User: What is the target, and where does the binder sit?

Target sequence: MSTSLYPLASLSQIEKTPSREDGIPEELELDLRAFGCKLIHEAGVLLRQKQVAVATAQILFQRFWYVTSMKQFGIGDIGMGALFLASKLEECQIRMRDLINVYDLLLQRTAHKLKHPSGTSSSGLPCPEFKYVPMSYFGNTFYDLKDALVVAEMQILKRLGFNVHVVLPYGTLVNYLRVLGLTEREDVSNKAWGYLNDARVPLLPETQGYRSR

Starting binder: GPDPNLSPEERELIEGFFDFLDDHLKNSPKGSRGSIEFAMFAFLQQAKRLSPEAYRVAARRVQRFRRRLERRRRR

In silico complex, binder last:
């Protein structure tokens, strides 16, 4: 019988992730993981989710990529699925429609930034202020996103072996901090990896309440 | 021709990213709208950290891909 603390990635799996075996450069994989965790955090804030659910979602999200290639699934879909699953595990279930709407907002904001990369229009004037447009009532946009969410949640459950109960004993947290140390080598994303460590930090000041601030 | 100021590492990174996007587009459910845009945004920030030439090339490729994606979604 193999012994393990939850289905956690070994250090050798961290160095040989499925994404890197599929030819995705290490720097890109690390940036995608960081950005995905940032999106989970932002979604949690917008949904007023408990910090423990956000932290659990970010852990599930990172564990998923240690066993699955980013060529198969997107960071948005898996982030949304991880937050949905984590909310159920932490008994603060998010309504599917609310989660989908929040991720649609994050998508539209990102698309706006992509369309206006310099922050100005082609004429040099300030670019249009971002304005969220609710999902179309025509076509299958909501239905397609709902299907993607259901698939993402199922894939997380399948790939993590249905051992998704996240207990944060100190030993498990230390193991994740060692994994995060590998990604913190990317200085530009110290704030992004701070969002993973902020699962720990927001849990301390916001969700657990034992620090005043 | 190729951009003479683009290092082999920068070229490999940019080509690898767009290979990744193509594979992702082919393998993802049709409802996976946000994941491409999120990836492109993250990649542009990475390219910006590398060099002005990497950013310029990446940004041009991103705009081309974005327009292709919009056409597919229009039907």
């Amino acid at each position: 019988m193999s012994t393990s603390l939850y289905p956690l990635a070994s250090l050798s799996q961290i160095e040989k992730t499925p994404s890197r075996e599929d030819g995705i450069p290490e720097e890109l994989e690390l940036d995608l993981r960081a950005f995905g965790c940032k999106l989970i955090h932002e979604a949690g804030v917008l949904l007023r989710q408990k910090q423990v659910a956000v932290a659990t979602a970010q852990i599930l999200f990172q564990r998923f990529w240690y066993v699955t290639s980013m060529k198969q699934f997107g960071i948005g879909d898996i982030g949304m699925g991880a937050l949905f699953l984590a909310s159920k595990l932490e008994e603060c279930q998010i309504r599917m429609r609310d989660l989908i709407n929040v991720y649609d907002l994050l998508l539209q904001r990102t698309a706006h930034k992509l369309k206006h990369p310099s922050g100005t229009s082609s004429s040099g004037l300030p670019c249009p202020e971002f304005k969220y447009v609710p999902m179309s009532y025509f076509g299958n946009t909501f239905y397609d996103l709902k299907d993607a969410l259901v698939v993402a949640e199922m894939q997380i459950l399948k790939r993590l072996g249905f051992n998704v109960h996240v207990v944060l004993p100190y030993g498990t947290l230390v193991n994740y901090l060692r994994v995060l140390g590998l990604t913190e080598r990317e200085d530009v994303s110290n704030k992004a990896w701070g969002y993973l460590n902020d699962a720990r930090v927001p849990l301390l000041p916001e969700t657990q309440g034992y620090r005043s601030r | 021709g190729p951009d003479p100021n683009l290092s082999p590492e920068e070229r490999e990174l940019i080509e690898g990213f767009f290979d990744f996007l193509d594979d992702h587009l082919k393998n993802s459910p049709k409802g996976s709208r946000g994941s491409i845009e999120f990836a492109m945004f993250a990649f542009l920030q990475q390219a910006k950290r590398l060099s002005p030439e990497a950013y310029r090339v990446a940004a041009r490729r991103v705009q081309r891909f974005r327009r292709r994606l919009e056409r597919r979604r229009r039907r």

Advisor: It is a cyclin N-terminal domain-containing protein from Agaricomycetes fungi. The 75-residue minibinder covers target helices bearing Leu28, Leu32, Phe35 and Leu106 to Leu114, plus the stretch from Met70 to Asp77. All structures and outcomes here are computed, so experiments might show something different.

User: The binder's Glu37 touches the target's Leu107 and Leu114, Phe38 sits among Phe35, Leu39, Ile75 and Leu107, and Phe41 meets Phe35 and Leu114. Can E37D/F38M/F41V out-bind the starting design, our first incumbent?

Advisor: No, it is predicted to fall far short, with no reliable pose. Losing two aromatic rings probably hollows out the interface, though no single mutation can be blamed.

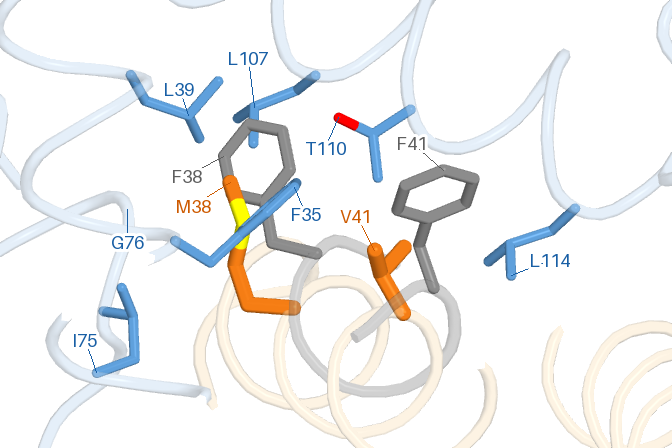
F38M and F41V near the target's Phe35 and Leu114, with old side chains gray, new ones orange and target residues blue. These views use one predicted model apiece and draw its polar contacts as dashes; only those that persist from model to model count as bonds in the text.

User: How would you characterise the impact of F20A/D23T/F38M on the bound state? Besides changing Phe38, it replaces Phe20, which touches the target's Ile24, Leu32, Met70 and Lys71, and Asp23, salt-bridged to Lys71.

Advisor: The modelled bound state is greatly destabilised, and its geometry is uncertain. Two rings and a charge pair go together, so their effects are inseparable.

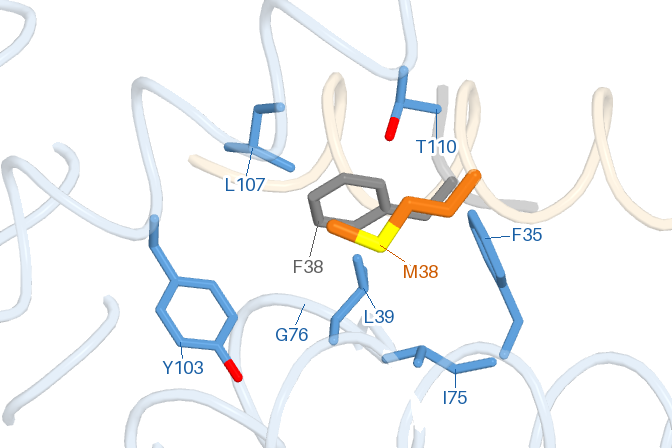
F38M among the target's Phe35, Leu39 and Ile75.

User: Does F20E alone, at that patch around the target's Leu32 and Met70, impair binding?

Advisor: Yes, predicted binding is severely impaired, and no convincing complex forms. Burying a carboxylate among greasy side chains is probably too costly.

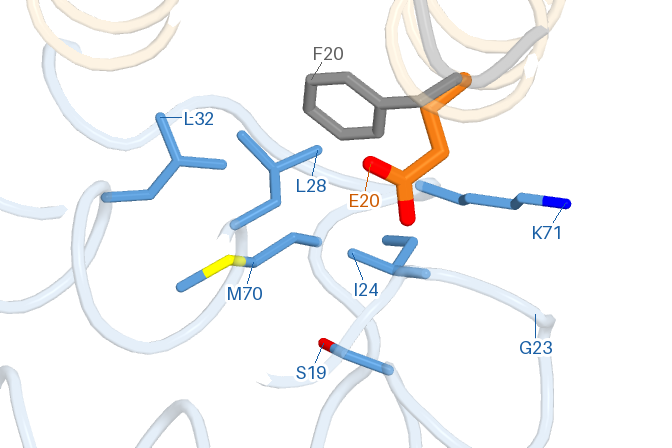
F20E overlaid on the incumbent's pose, near the target's Ile24, Leu32 and Met70.

User: Binder Ser32 hydrogen-bonds to the target's Asp77, Ala39 grazes Leu32, and Phe41 lies against Phe35 and Leu114. Does S32K/A39F/F41Q improve or worsen binding?

Advisor: It worsens predicted binding greatly, leaving the placement unresolved. Crowding at position 39 or the loss of Phe41's ring could each contribute.

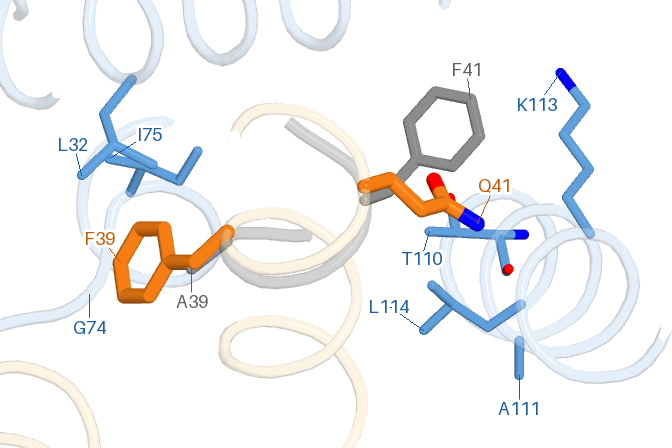
A39F and F41Q overlaid on the incumbent's pose, near the target's Leu32, Ile75 and Leu114.

User: Explain what K30Q/A39Q/R49Q does. Binder Lys30 has no lasting contact, Ala39 skims the target's Leu32, and Arg49 forms a salt bridge with Asp31.

Advisor: It enhances predicted binding and becomes the incumbent. Gln39 lies against the target's Leu32 and Ile75 and hydrogen-bonds to the Ile75 backbone, while Phe38 also reaches Tyr103. Neither Gln30 nor Gln49 makes steady contact. Gln39 plausibly fills spare room and outweighs the lost salt bridge, but this mutant does not isolate it.

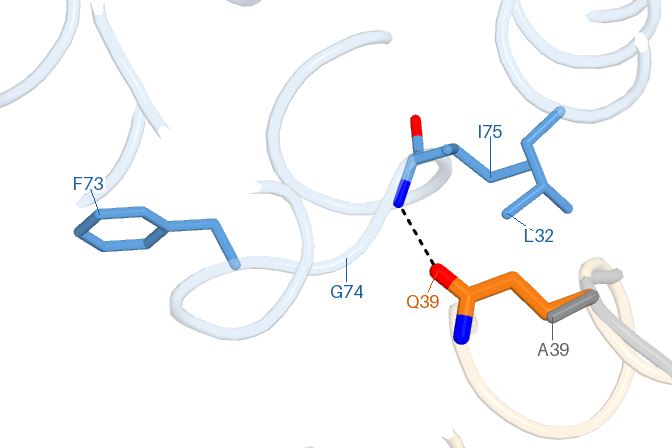
A39Q beside the target's Leu32 and Ile75.

User: Binder Gln46 now hydrogen-bonds to the target's Glu27 backbone and touches Asp31. Does Q46D lose affinity?

Advisor: Yes, much of the predicted affinity is lost, along with any trustworthy pose. Aspartate cannot donate that hydrogen bond and probably repels both acidic neighbours.

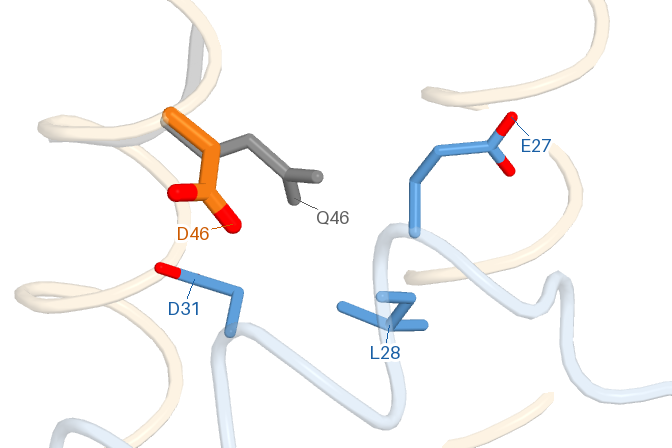
Q46D overlaid on the incumbent's pose, near the target's Glu27 and Asp31.

User: Can E37R/F38L/M40Y out-bind the incumbent? Binder Glu37 and Met40 both touch the target's Leu114, and Phe38 fills the pocket by Phe35.

Advisor: No, it falls far short in the prediction and has no dependable pose. A smaller pocket residue and bulkier neighbours may both disturb the fit.

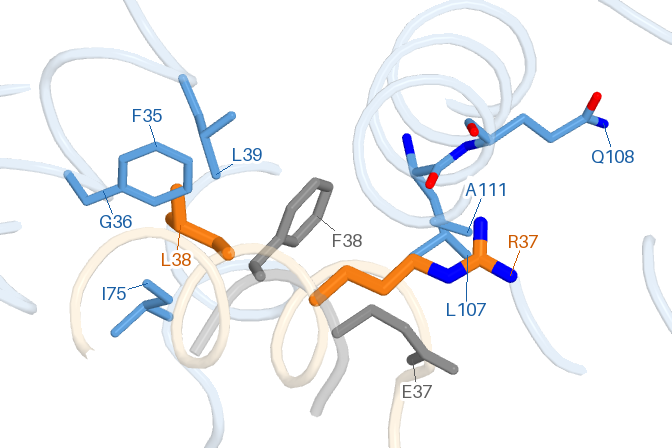
E37R and F38L overlaid on the incumbent's pose, near the target's Phe35 and Leu107.

User: Binder Phe43 only brushes the target's Leu28 and Asp31. How does F43Y affect the bound state?

Advisor: The computed bound state is strongly destabilised. Tyr43 holds no steady contact, and the binder's His24, Ser35 and Glu37 each lose an interaction, although Gln46 gains a hydrogen bond to the target's Asp31. The hydroxyl may shift the packing, but the contacts hardly explain so large an effect.

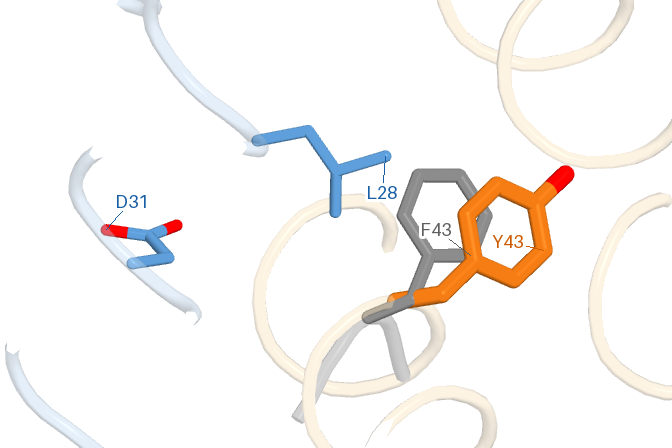
F43Y near the target's Leu28 and Asp31.

User: Binder Phe17 rests on the target's Leu28, while Arg33 and Val62 graze Leu107 and Leu114 respectively. Does F17V/R33K/V62L impair binding?

Advisor: Yes, binding is predicted to weaken. Val17 still reaches Leu28, Lys33 just brushes Asp77, and Leu62 has no stable partner. Binder Ser35 loses its hydrogen bonds to the target's Gly76 and Asp77 backbone, suggesting a less favourable seating.

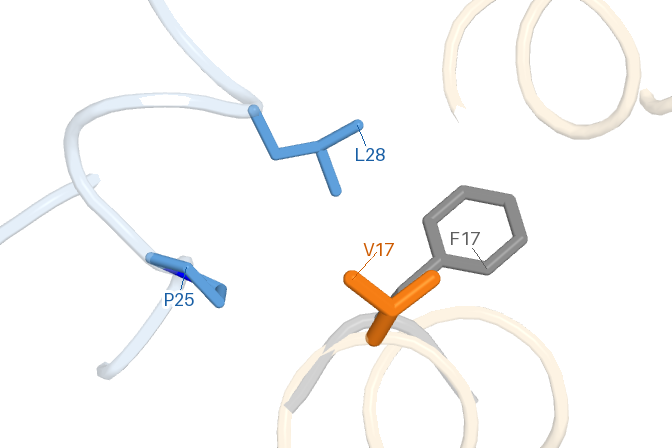
F17V near the target's Pro25 and Leu28.

User: Binder Tyr55, in the third helix, makes glancing contact with the target's Pro117. Does Y55I improve or worsen binding?

Advisor: It worsens it sharply in the model. Ile55 makes no lasting contact, and distant interactions rearrange, with binder Leu13 leaving the target's Pro25 and Phe20 leaving Lys71. Tyr55 may support the binder's own fold, since its direct contact explains little.

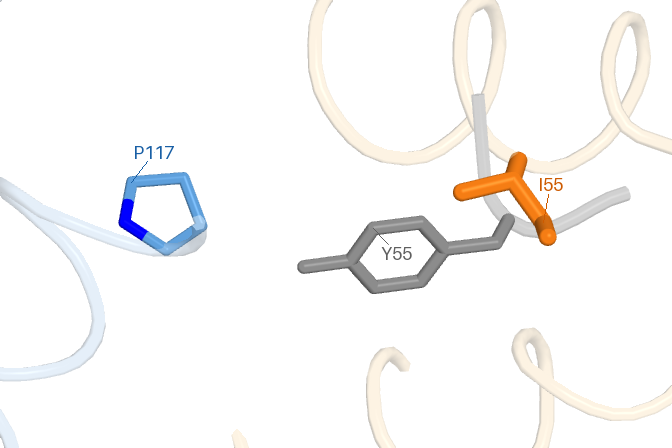
Y55I near the target's Pro117.

User: Explain what R33Q/A42S/Q46S does. Binder Arg33 skims the target's Leu107, Ala42 sits against Phe35, and Gln46 bonds to the Glu27 backbone.

Advisor: It impairs predicted binding. Gln33 has no steady partner, Ser42 still meets Phe35, and Ser46 hydrogen-bonds to Asp31 instead of Glu27. A hydroxyl against an aromatic ring, or the shorter reach at 46, could be responsible.

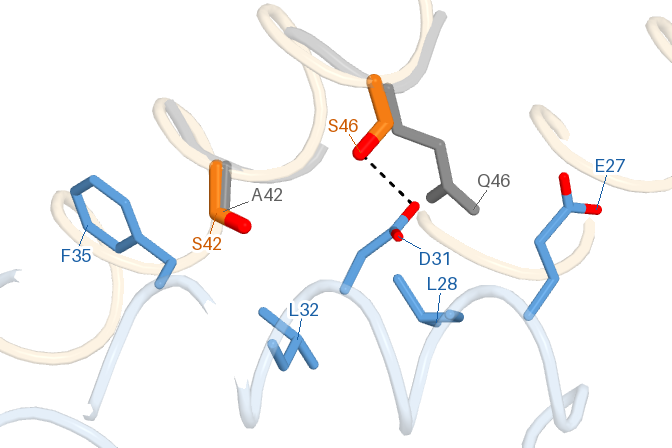
A42S and Q46S near the target's Glu27, Asp31 and Phe35.

User: Binder Gln39 touches the target's Leu32 and Ile75 and bonds to the latter's backbone. Does Q39H lose affinity?

Advisor: No, predicted affinity is about the same, and the incumbent stays. His39 keeps those interactions and adds Gly74, while binder Arg33 reaches the target's Asp144. Either side chain seems able to combine packing with hydrogen bonding.

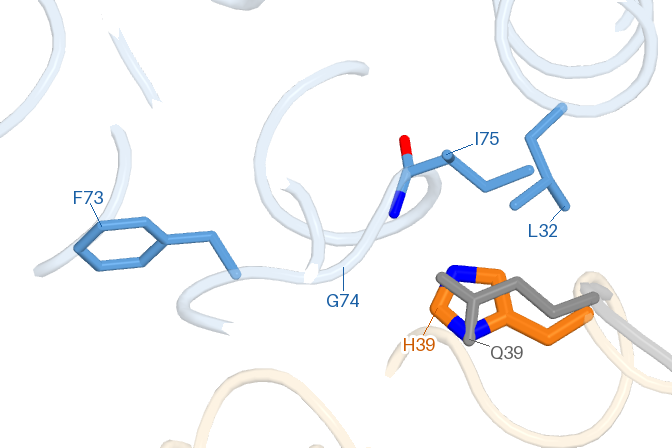
Q39H beside the target's Leu32, Gly74 and Ile75.

User: Can F38L alone out-bind the incumbent? Phe38 spans the target's Phe35, Leu39, Ile75, Gly76, Tyr103, Leu106, Leu107 and Thr110.

Advisor: No, it is predicted to fall far short. Leu38 stays in the pocket but no longer reaches Ile75, Gly76, Tyr103 or Leu106. Being hydrophobic is apparently insufficient without the ring's size and shape.

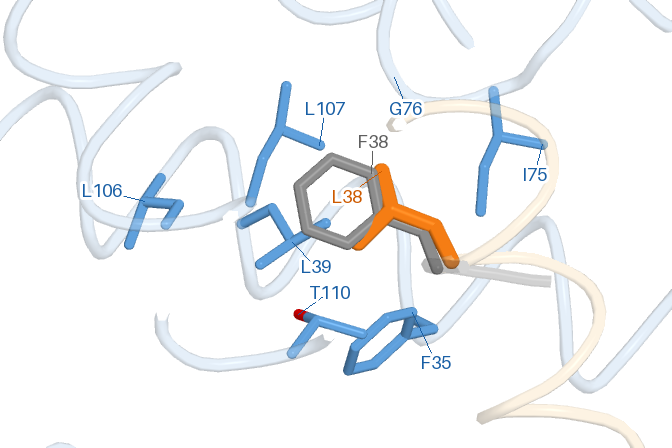
F38L among the target's Phe35, Leu39 and Leu107.

User: How would you characterise L13N/F38I/Q39H? Binder Leu13 leans on the target's Pro25, Phe38 occupies the pocket, and Gln39 bonds to Ile75.

Advisor: The modelled bound state is heavily destabilised, with no credible pose. Q39H alone looks neutral, so suspicion falls on an underfilled pocket, a polar residue against Pro25, or both.

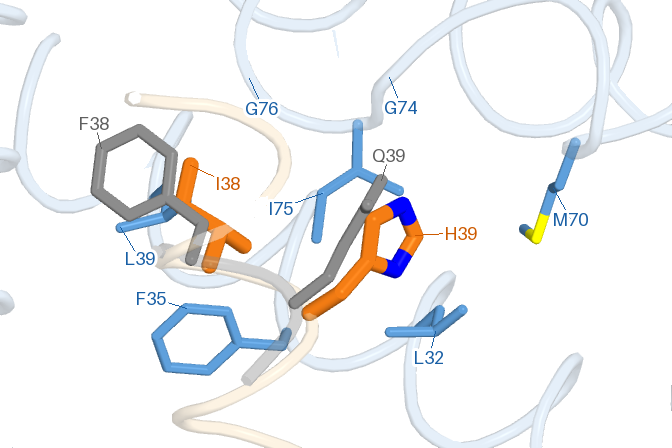
F38I and Q39H overlaid on the incumbent's pose, near the target's Leu32, Phe35 and Ile75.

User: Does F38Q, in the same pocket between the target's Phe35 and Ile75, impair binding?

Advisor: Yes, severely, according to the prediction. Gln38 keeps only Phe35, Leu39, Leu107 and Thr110, as leucine does. That shared pattern suggests incomplete filling, here with the likely added cost of burying an amide.

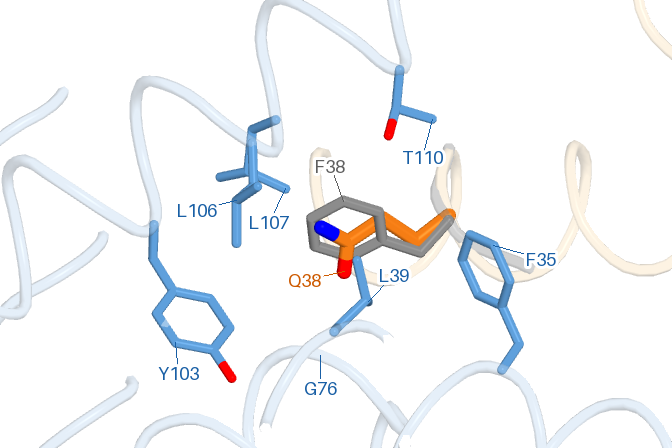
F38Q among the target's Phe35, Leu39 and Thr110.

User: Binder Gly31, in the loop between the first two helices, has no steady target contact. Does G31V improve or worsen binding?

Advisor: It improves predicted binding and becomes the incumbent. Val31 settles against the target's Phe73 and Gly74, while binder Ser28 and Gln30 gain hydrogen bonds to the backbone of Lys71 and Gln72. Binder His24 moves from Phe73 to Lys71, and Asp23 loses its salt bridge. Valine probably adds hydrophobic contact and steadies the loop.

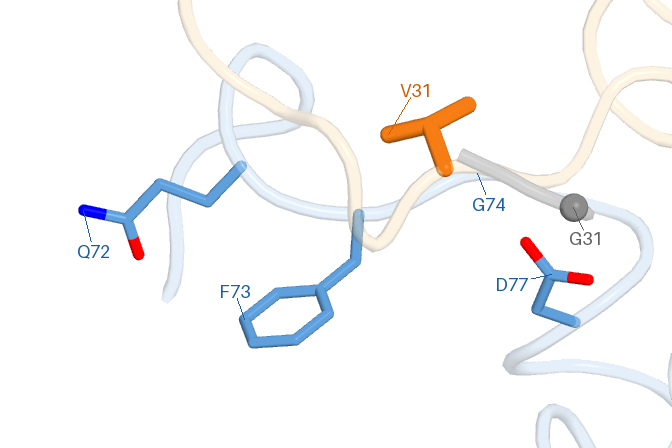
G31V near the target's Phe73 and Gly74, with the earlier binder overlaid on the mutant's pose.

User: Explain what F20Y/S35R/A42L does. Binder Phe20 covers the target's Leu32 and Met70, Ser35 hydrogen-bonds to Gly76 and Asp77, and Ala42 faces Phe35.

Advisor: It greatly impairs predicted binding, and no clear pose emerges. All three side chains grow in closely packed places, so crowding is plausible, though the culprit is unknown.

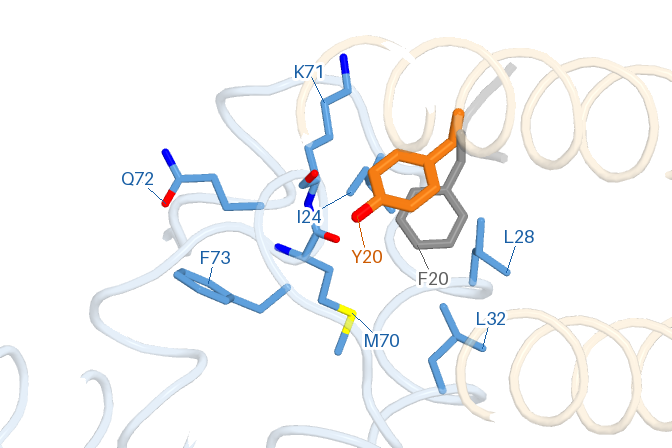
F20Y overlaid on the incumbent's pose, near the target's Ile24, Leu32 and Met70.

User: Which design comes out best, and what does this target want?

Advisor: The best carries K30Q/G31V/A39Q/R49Q. It is predicted to bind far better than the start, with a confidently modelled interface.

Final binder: GPDPNLSPEERELIEGFFDFLDDHLKNSPQVSRGSIEFQMFAFLQQAKQLSPEAYRVAARRVQRFRRRLERRRRR

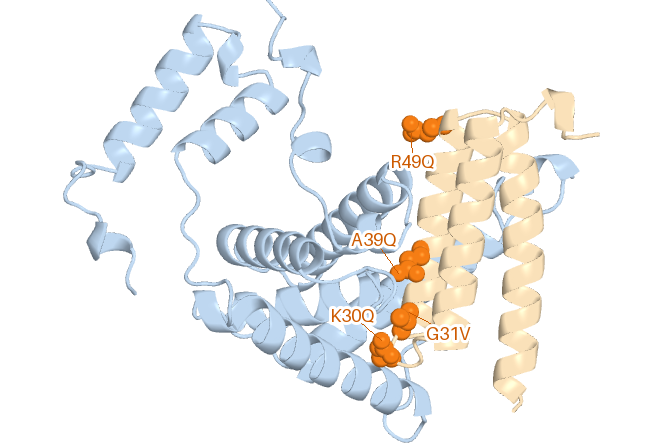
The final complex, with the target pale blue, the binder pale orange and side chains that differ from the start as orange spheres.

The predictions favor phenylalanine at binder position 38, filling the pocket by the target's Phe35, and at 20, over Leu32 and Met70. Phe41 and the small Ser35 and Ala42 also look worth keeping, though they change only in combinations. Along the target's Lys71 to Asp77, the models favor backbone hydrogen bonds and snug packing, with valine at binder position 31 and glutamine or histidine at 39. Neutral Gln46 suits the target's acidic Glu27 and Asp31, whereas the starting salt bridges appear dispensable.

The predictions argue against smaller or polar residues at binder position 38, acids at 20 or 46, and assuming that Phe43 or Tyr55 is free to change just because it scarcely meets the target.